# Minibinder mutations against a Poribacteria sigma-70 region 2 protein

A tryptophan on one of the target's helices marks this binding site, with a serine and an isoleucine about a turn away. The target is an RNA polymerase sigma-70 region 2 domain-containing protein from a Poribacteria bacterium, possibly just one domain of it. All structures and binding outcomes here are computed, with no affinity measurements behind them.

Target sequence: MTDDQRRDAELVRCILCGDETAFDALYKRHKSRLYGFIVNKIDDRRDAEELTNDTFLKAEEHLHTLQEPEKVLNWMFSIASQLIAGWHRRHKNPVRRKVTPTFTRLKVKPRRLLLSIRLPRNTQ

Starting binder: MPTPSEIMKRVIDAMKWALIDERGALGPDPAAAPARAEIDAQLDFLGDLEDLLDEYDERERRRQ

Computed backbone of the complex, before any changes:
């Protein structure tokens, strides 16, 4: 585990314990790297800024699902990759629907997925 | 009461976040590229389903 990974893991733990300043620190540490990754993929600076912000917003919302706090940067790159893919789907064919796809089969490890598919009892 | 669309979106969201976590755990190692690609294909499929559900919900709102 690198020194950067240790610092990231510490920040994640602080965020999960309710330290609101810790998320700002995580943002400042990784913002430029995530922006650089996104802007190289979508070739639109305004949208890249928006997707960068969206990556961090989703990271904050879902941080409690992260199982290895020291890997939070890799986890955020995976969020960004998913958002980039969504951006391309909308901008390539904004009116076209993939109604009858010849899909690759969904392959998710059942044990891990079953633990993650727990509906909240109250969703108000 | 949650609608069937809302329930489906929650299931898809849970699956998506489990896959995102698994993908992050693999890291950037080139040896893991096939595993990352498989996860990316699954995430793309789930994204298509989310988009389809959003379109269905929009049409239902316009009809009402």
């Amino acid at each position: 585990m690198t020194d950067d990974q240790r610092r990231d893991a510490e920040l994640v733990r602080c965020i999960l314990c309710g330290d609101e300043t810790a998320f700002d620190a995580l943002y400042k540490r990784h913002k430029s790297r995530l922006y650089g990754f996104i802007v190289n993929k979508i070739d639109d600076r305004r949208d890249a800024e928006e997707l960068t912000n969206d990556t961090f917003l989703k990271a904050e919302e879902h941080l409690h699902t992260l199982q290895e706090p020291e890997k939070v940067l890799n986890w955020m790159f995976s969020i960004a990759s998913q958002l980039i893919a969504g951006w391309h789907r909308r901008h390539k064919n904004p009116v076209r629907r993939k109604v009858t796809p010849t899909f690759t089969r969904l392959k998710v490890k059942p044990r891990r997925l079953l633990l993650s598919i727990r509906l909240p009892r109250n969703t108000q | 009461m949650p609608t069937p669309s809302e329930i489906m979106k929650r299931v898809i969201d849970a699956m998506k976040w489990a896959l995102i976590d698994e993908r992050g755990a693999l890291g950037p190692d080139p040896a893991a590229a096939p595993a990352r690609a498989e996860i990316d294909a699954q995430l793309d499929f789930l994204g298509d389903l989310e988009d389809l559900l959003d379109e269905y919900d929009e049409r239902e709102r316009r009809r009402q």

The 64-residue binder has two helices. On helix 1, Trp17 lies against target Lys58, His62, Trp75 and Ile79, while residues 20–25 reach target Gln67, Lys71, Trp75 and Ser78. On helix 2, Asp44, Asp48 and Asp51 form salt bridges with target Arg89. Both helices also touch the target's C-terminal stretch, around Leu106.

Each variant is compared with its parent, the best design up to that point. Mutated positions always belong to the binder.

## Gly47→Ala and Leu49→Met

This pair is predicted to improve binding greatly, and the variant becomes the parent. Both positions are on helix 2. Ala47 only grazes target Arg89, as glycine did, and residue 49 has no lasting contact before or after. The binder settles differently, but these contacts do not explain the gain. Alanine favors helices more than glycine does and may steady this one, though neither mutation is tested alone.

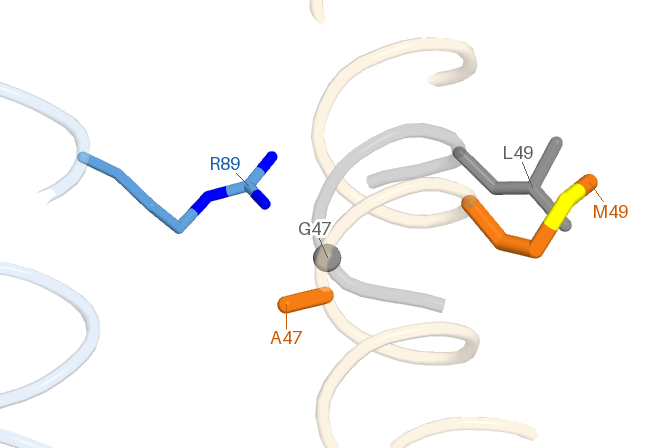
Gly47→Ala and Leu49→Met with target Arg89, showing old side chains in gray, new ones in orange and target residues in blue. Each close-up shows one of several predicted models, with close polar atoms joined by dashes; only those that persist from model to model count as bonds in the text.

## Glu22→Phe and Glu38→Val

The model finds this variant far less likely to bind, so the parent stays. Neither position, one on each helix, holds a steady target contact in either design, although the binder moves. Losing two negative charges may matter against a target rich in lysine and arginine.

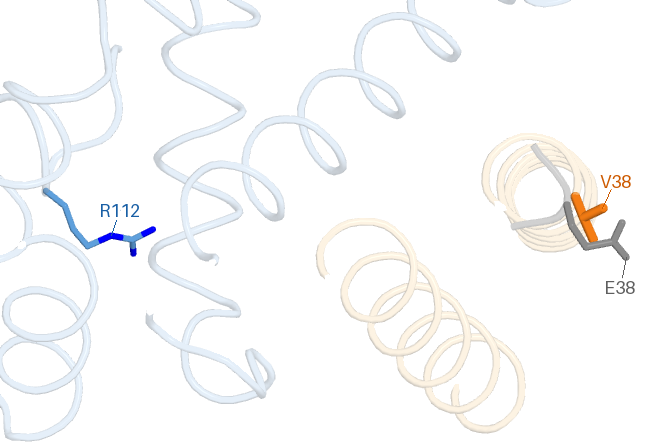
Glu38→Val with target Arg112.

## Asp21→Gly and Leu43→His

These mutations are predicted to impair binding and are dropped. Asp21 rests against target Gln67 and hydrogen-bonds to its backbone, whereas glycine merely brushes target Trp75. On helix 2, His43 keeps leucine's contact with target Gln82 and adds a hydrogen bond. As the binder repositions, its Arg23 loses a hydrogen bond to target Ser78, while its Ile20 gains a backbone one. Either mutation could be responsible.

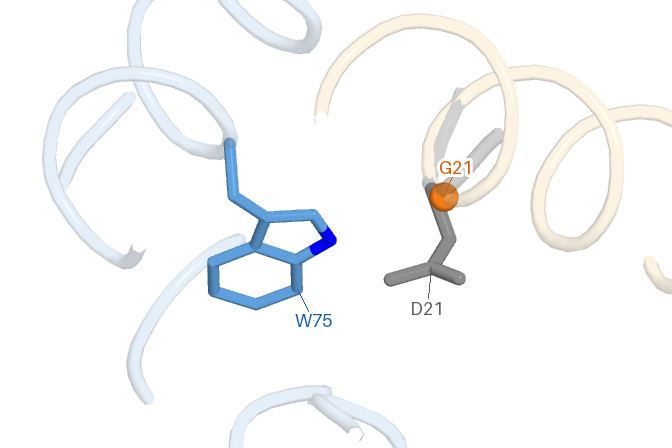
Asp21→Gly with target Trp75, the old binder laid onto the new pose.

## Arg23→Asp, Glu38→Tyr and Ala47→Trp

Predicted binding falls sharply, and the parent is kept. Asp23 preserves arginine's hydrogen bond to target Ser78, and residue 38 still has no steady partner. Trp47 reaches target Gly86 and Arg89 and hydrogen-bonds to Gln82. Meanwhile, binder Asp21 leaves target Gln67 for Thr65 and Trp75. The bulky indole may gain its contacts by displacing the binder.

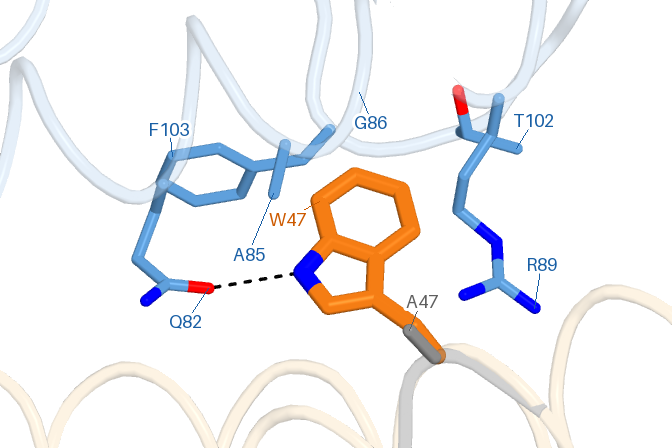
Ala47→Trp with target Gln82, Ala85, Gly86 and Arg89 among others, the old binder laid onto the new pose.

## Asp21→Asn and Glu22→Phe

By the model, this variant is less likely to bind, and it is set aside. The neutral Asn21 trades target Gln67 for hydrogen bonds to Thr65 and Trp75, while Phe22 again finds no stable partner. Both variants carrying Phe22 fare worse, which casts suspicion on it without isolating it.

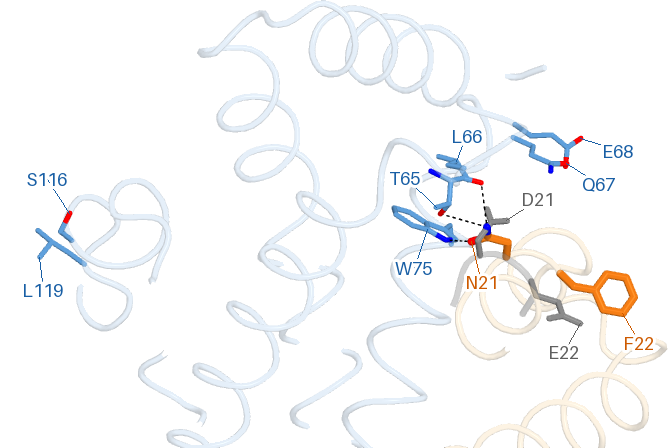
Asp21→Asn and Glu22→Phe with target residues including Thr65, Gln67 and Trp75.

## Gln42→Asp and Asp44→Trp

The pair is predicted to impair binding severely and is discarded. In the parent's helix 2, Gln42 touches target Val108 and Asp44 has no steady contact. The variant cannot be placed reliably on the target, so its contacts and the cause of the loss are unknown.

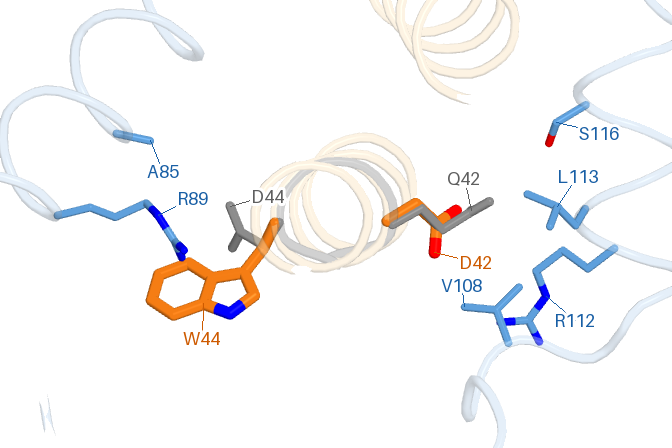
Gln42→Asp and Asp44→Trp laid onto the parent's pose, with target residues including Arg89 and Val108.

## Gly24→Ala and Leu43→Asn

This variant is much less likely to bind in the model, leaving the parent in place. Gly24 lightly touches target Lys71, Asn74, Trp75 and Ser78. Alanine presses against Asn74 and Trp75 and makes a backbone hydrogen bond to Ser78, while Asn43 adds a hydrogen bond to target Gln82. However, binder Trp17 loses target Lys58, and binder Asp21 loses Gln67. Even a methyl group at position 24 may be enough to pry helix 1 out of position.

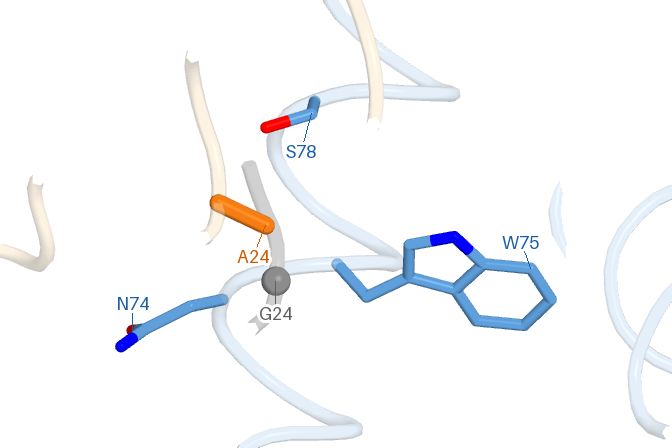
Gly24→Ala with target Asn74, Trp75 and Ser78.

## Arg23→Tyr, Ala25→Val and Ala47→Val

Together these are predicted to impair binding heavily, and none is kept. In the parent, Arg23 hydrogen-bonds to target Ser78, the backbone of Ala25 bonds to target Lys71, and Ala47 skims target Arg89. No trustworthy arrangement emerges for the variant. Valine's branched side chain suits helices poorly, which may contribute.

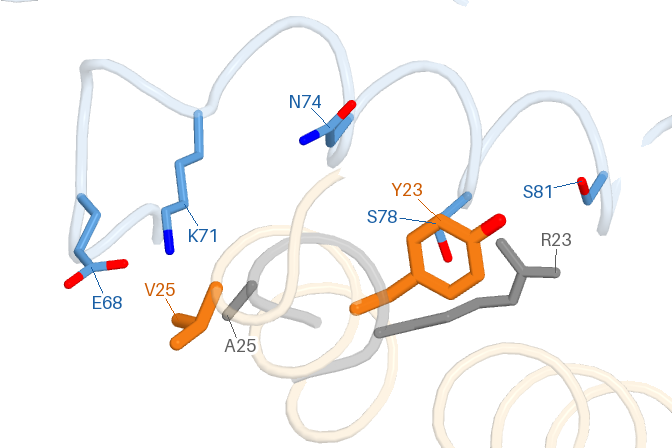
Ala25→Val and Arg23→Tyr with target Glu68, Lys71, Asn74, Ser78 and Ser81.

## Asp13→Glu, Arg23→His and Asp51→Glu

This trio is predicted to improve binding, and the variant becomes the parent. Glu13 grazes target His62 as aspartate did, and His23 retains the packing and hydrogen bond with target Ser78. With the binder repositioned, Glu51 forms salt bridges with both target Arg89 and Arg96, where aspartate reached only Arg89. Glutamate's extra methylene plausibly supplies the reach, although the three mutations share the credit.

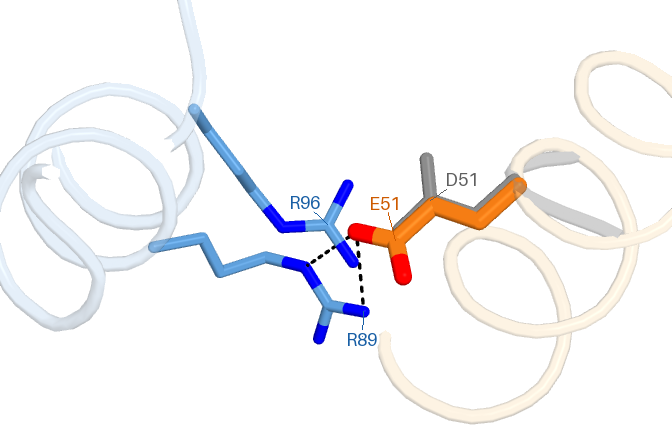
Asp51→Glu with target Arg89 and Arg96, the old binder laid onto the new pose.

## Pro28→Gly and Ala47→Asp

The model makes binding far less likely with this pair, which is not retained. Pro28, in the loop between the binder's helices, brushes target Asn74, and glycine loses that touch. Asp47 hydrogen-bonds to target Gln82 and lies against Arg89 without forming a salt bridge. Binder Asp21 also lets go of target Gln67. A looser loop or a poorer helix former at position 47 could be the cause.

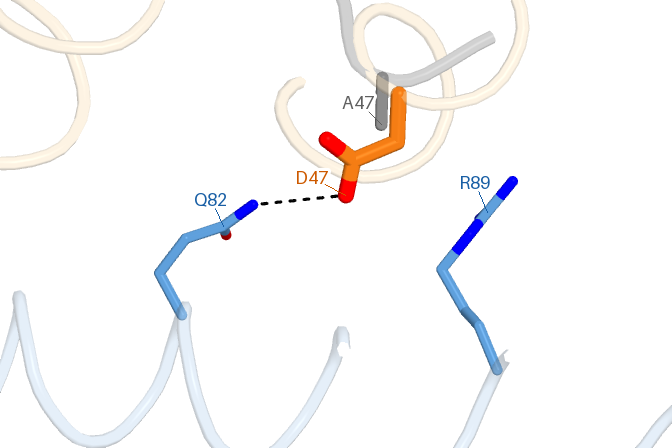
Ala47→Asp with target Gln82 and Arg89.

## Ala32→Phe, Glu38→Arg and Gln42→Lys

These helix 2 mutations are predicted to impair binding, so the parent stands. None of the positions has a persistent target contact before or after, though the binder moves. Added positive charge may be unwelcome near such a basic target.

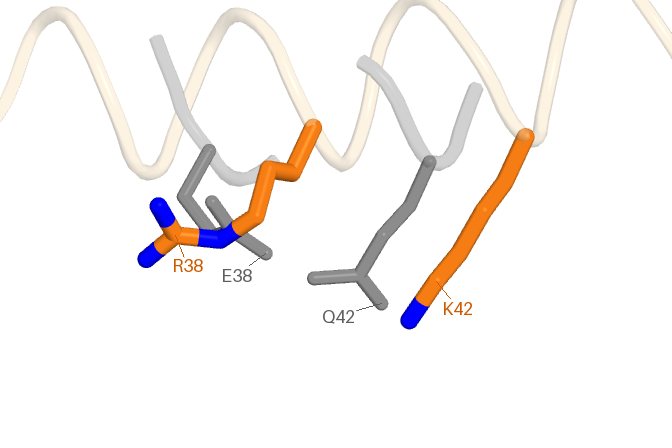
Gln42→Lys and Glu38→Arg, with no target residue close enough to draw.

## Lys9→His, Asp21→Ala and Pro34→Asp

This variant is about as likely to bind as the parent, by the model, and does not replace it. Positions 9 and 34 make no steady target contacts. Ala21 gives up target Gln67 and only grazes Trp75 and Arg112, while binder Ile20 and Ala47 come to rest against target Ile79 and Arg89, respectively. The Gln67 hydrogen bond therefore seems dispensable, at least in this combination.

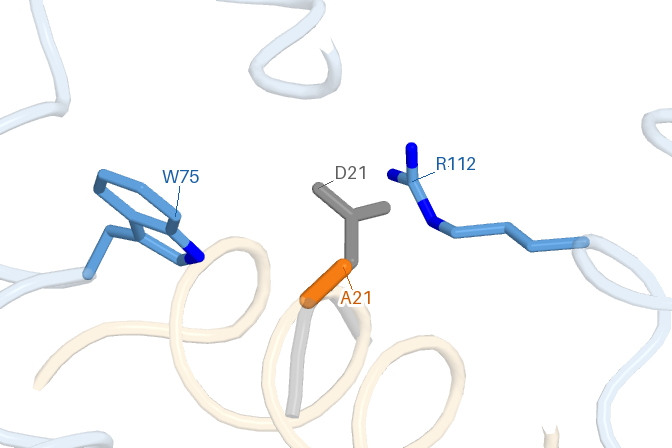
Asp21→Ala with target Trp75 and Arg112, the old binder laid onto the new pose.

## Ala31→Gly, Ala32→Phe and Gln42→Lys

The set is predicted to impair binding and is left behind. The binder sits differently, but none of these helix 2 residues engages the target steadily, so contacts offer no explanation. Phe32 and Lys42 now appear together in two poorer variants, and Gly31 may also weaken the helix.

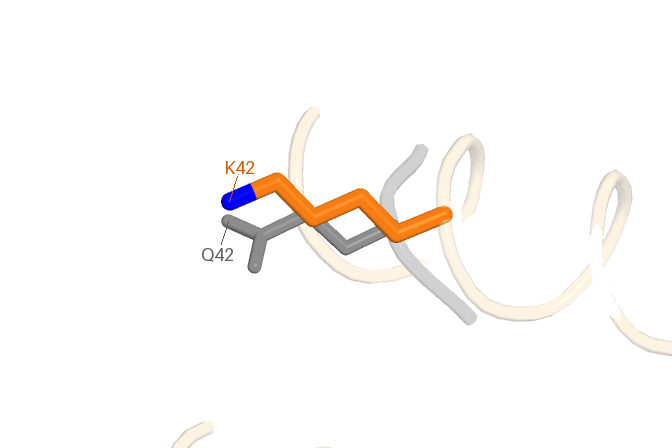
Gln42→Lys, with no target residue close enough to draw.

## Ile20→Tyr, Leu43→Thr and Asp48→Trp

Binding becomes far less likely in the model, and the parent carries on. Its Ile20 lies against target Ser78 and Gln82, its Leu43 also meets Gln82, and its Asp48 pairs with target Arg89. The variant has no dependable placement. Tryptophan cannot form that salt bridge, and tyrosine may be too large for isoleucine's space.

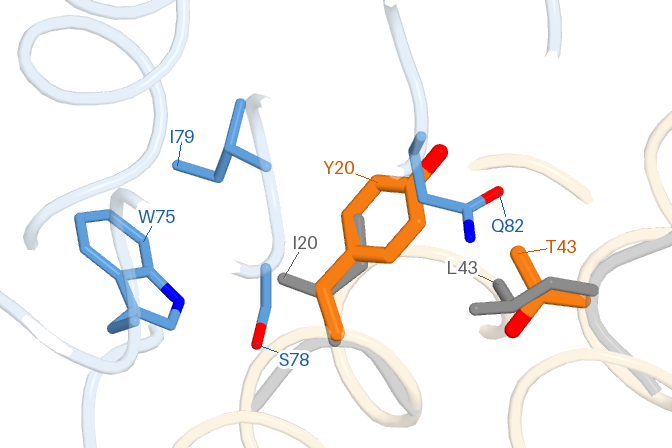
Ile20→Tyr and Leu43→Thr laid onto the parent's pose, with target Trp75, Ser78, Ile79 and Gln82.

## Ile20→Trp and Gly24→Leu

These two are predicted to impair binding greatly and are dropped. In the parent, both positions meet target Ser78, Ile20 through packing and Gly24 through a backbone hydrogen bond. The model cannot settle on a complex for the variant. Two enlarged side chains a turn apart probably crowd this close approach between helices.

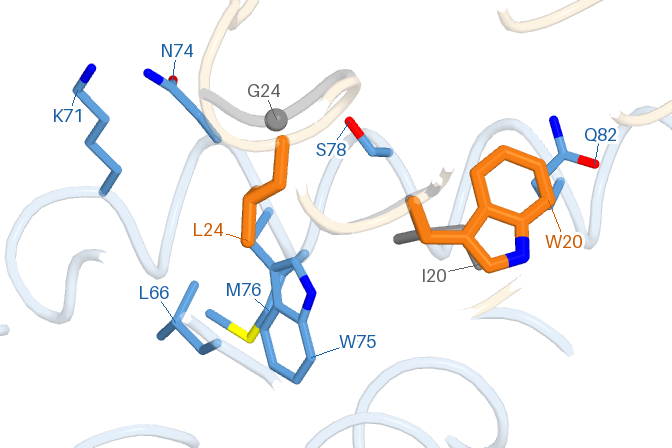
Ile20→Trp and Gly24→Leu laid onto the parent's pose, with target residues including Asn74, Trp75, Ser78 and Gln82.

## His23→Gly and Gly24→Ala

The variant is much less likely to bind, according to the model, and is not adopted. Both parent residues hydrogen-bond to target Ser78, and the variant's placement is too uncertain to read contacts from. Gly23 removes a side chain that holds the serine, while Ala24 again adds bulk where room appears scarce.

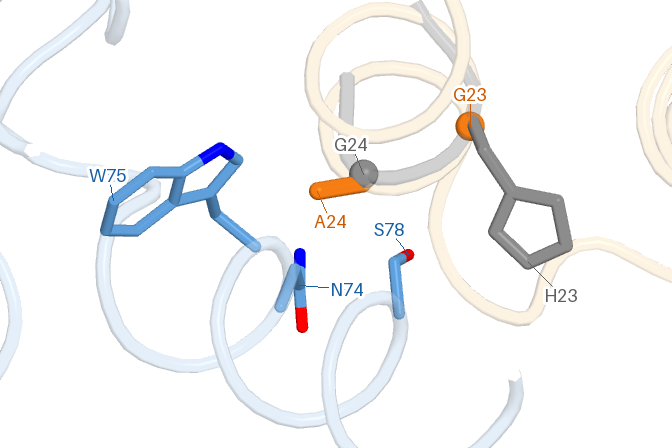
Gly24→Ala and His23→Gly laid onto the parent's pose, with target Asn74, Trp75 and Ser78.

## Arg10→Lys, Asp44→Ala and Asp54→Tyr

Predicted binding is essentially unchanged, so the parent remains. Asp44 only brushes target Arg89, and alanine loses even that. Positions 10 and 54 have no regular partner in either design. Although the binder moves, these peripheral positions seem tolerant of this combination.

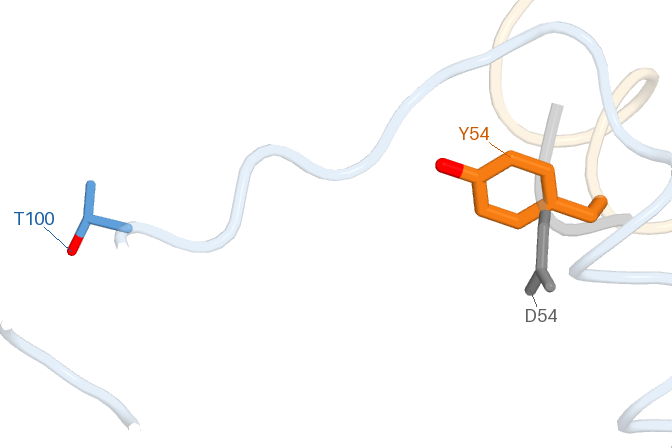
Asp54→Tyr with target Thr100.

## Trp17→Ser and Asp21→Phe

The model predicts that this pair impairs binding severely, and it is not kept. Trp17 spans target Lys58, His62, Trp75 and Ile79, a surface that serine is too small to cover. Phe21 puts a large ring where aspartate meets target Gln67. No credible complex results. Losing the indole is a likely cause, but it is not tested alone.

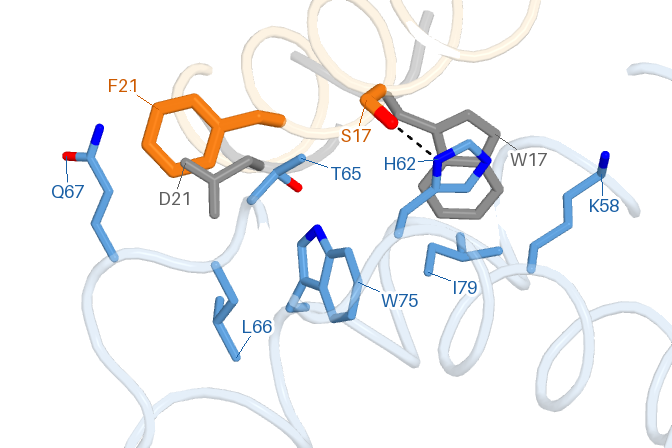
Trp17→Ser and Asp21→Phe with target residues including Lys58, His62, Gln67, Trp75 and Ile79.

## The final design

The best design carries Gly47→Ala and Leu49→Met together with Asp13→Glu, Arg23→His and Asp51→Glu. By the model, it is far more likely to bind than the starting design, and its interface is predicted with confidence.

Final binder: MPTPSEIMKRVIEAMKWALIDEHGALGPDPAAAPARAEIDAQLDFLADMEELLDEYDERERRRQ

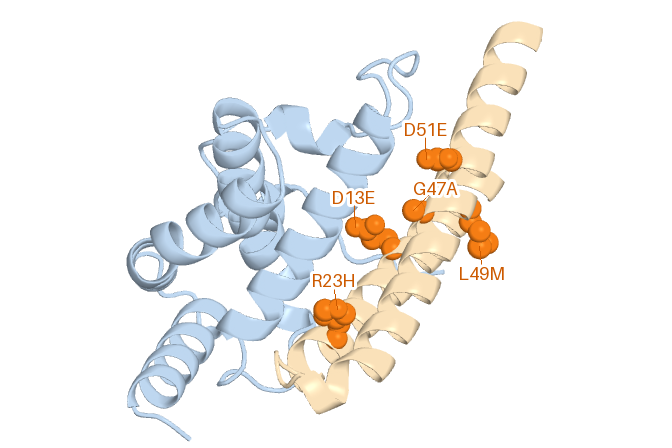
The final complex, with the target in pale blue, the binder in pale orange and side chains that differ from the start as orange spheres.

## What the target wants

Every variant combines mutations, so preferences at single positions are inferences. On binder helix 1, the predictions favor a large aromatic, Trp17, against target Lys58, His62, Trp75 and Ile79. They favor a medium-sized aliphatic at 20, a hydrogen-bonding side chain such as histidine at 23, and glycine at 24, all meeting target Ser78. The backbone of binder Ala25 holds target Lys71. Binder Asp21 reaches target Gln67, though alanine is tolerated there in one combination.

On helix 2, the predictions favor leucine at 43 against target Gln82 and a small, helix-forming alanine at 47. Acidic side chains suit 48 and 51, both pairing with target Arg89, and glutamate at 51 also reaches Arg96.

The model disfavors variants with aromatics at 20, any added side chain at 24, residues larger than alanine at 47, or extra positive charge at 38 and 42. New hydrogen bonds to target Gln82 appear only in poorer variants, so an added contact is not in itself a sign of better predicted binding.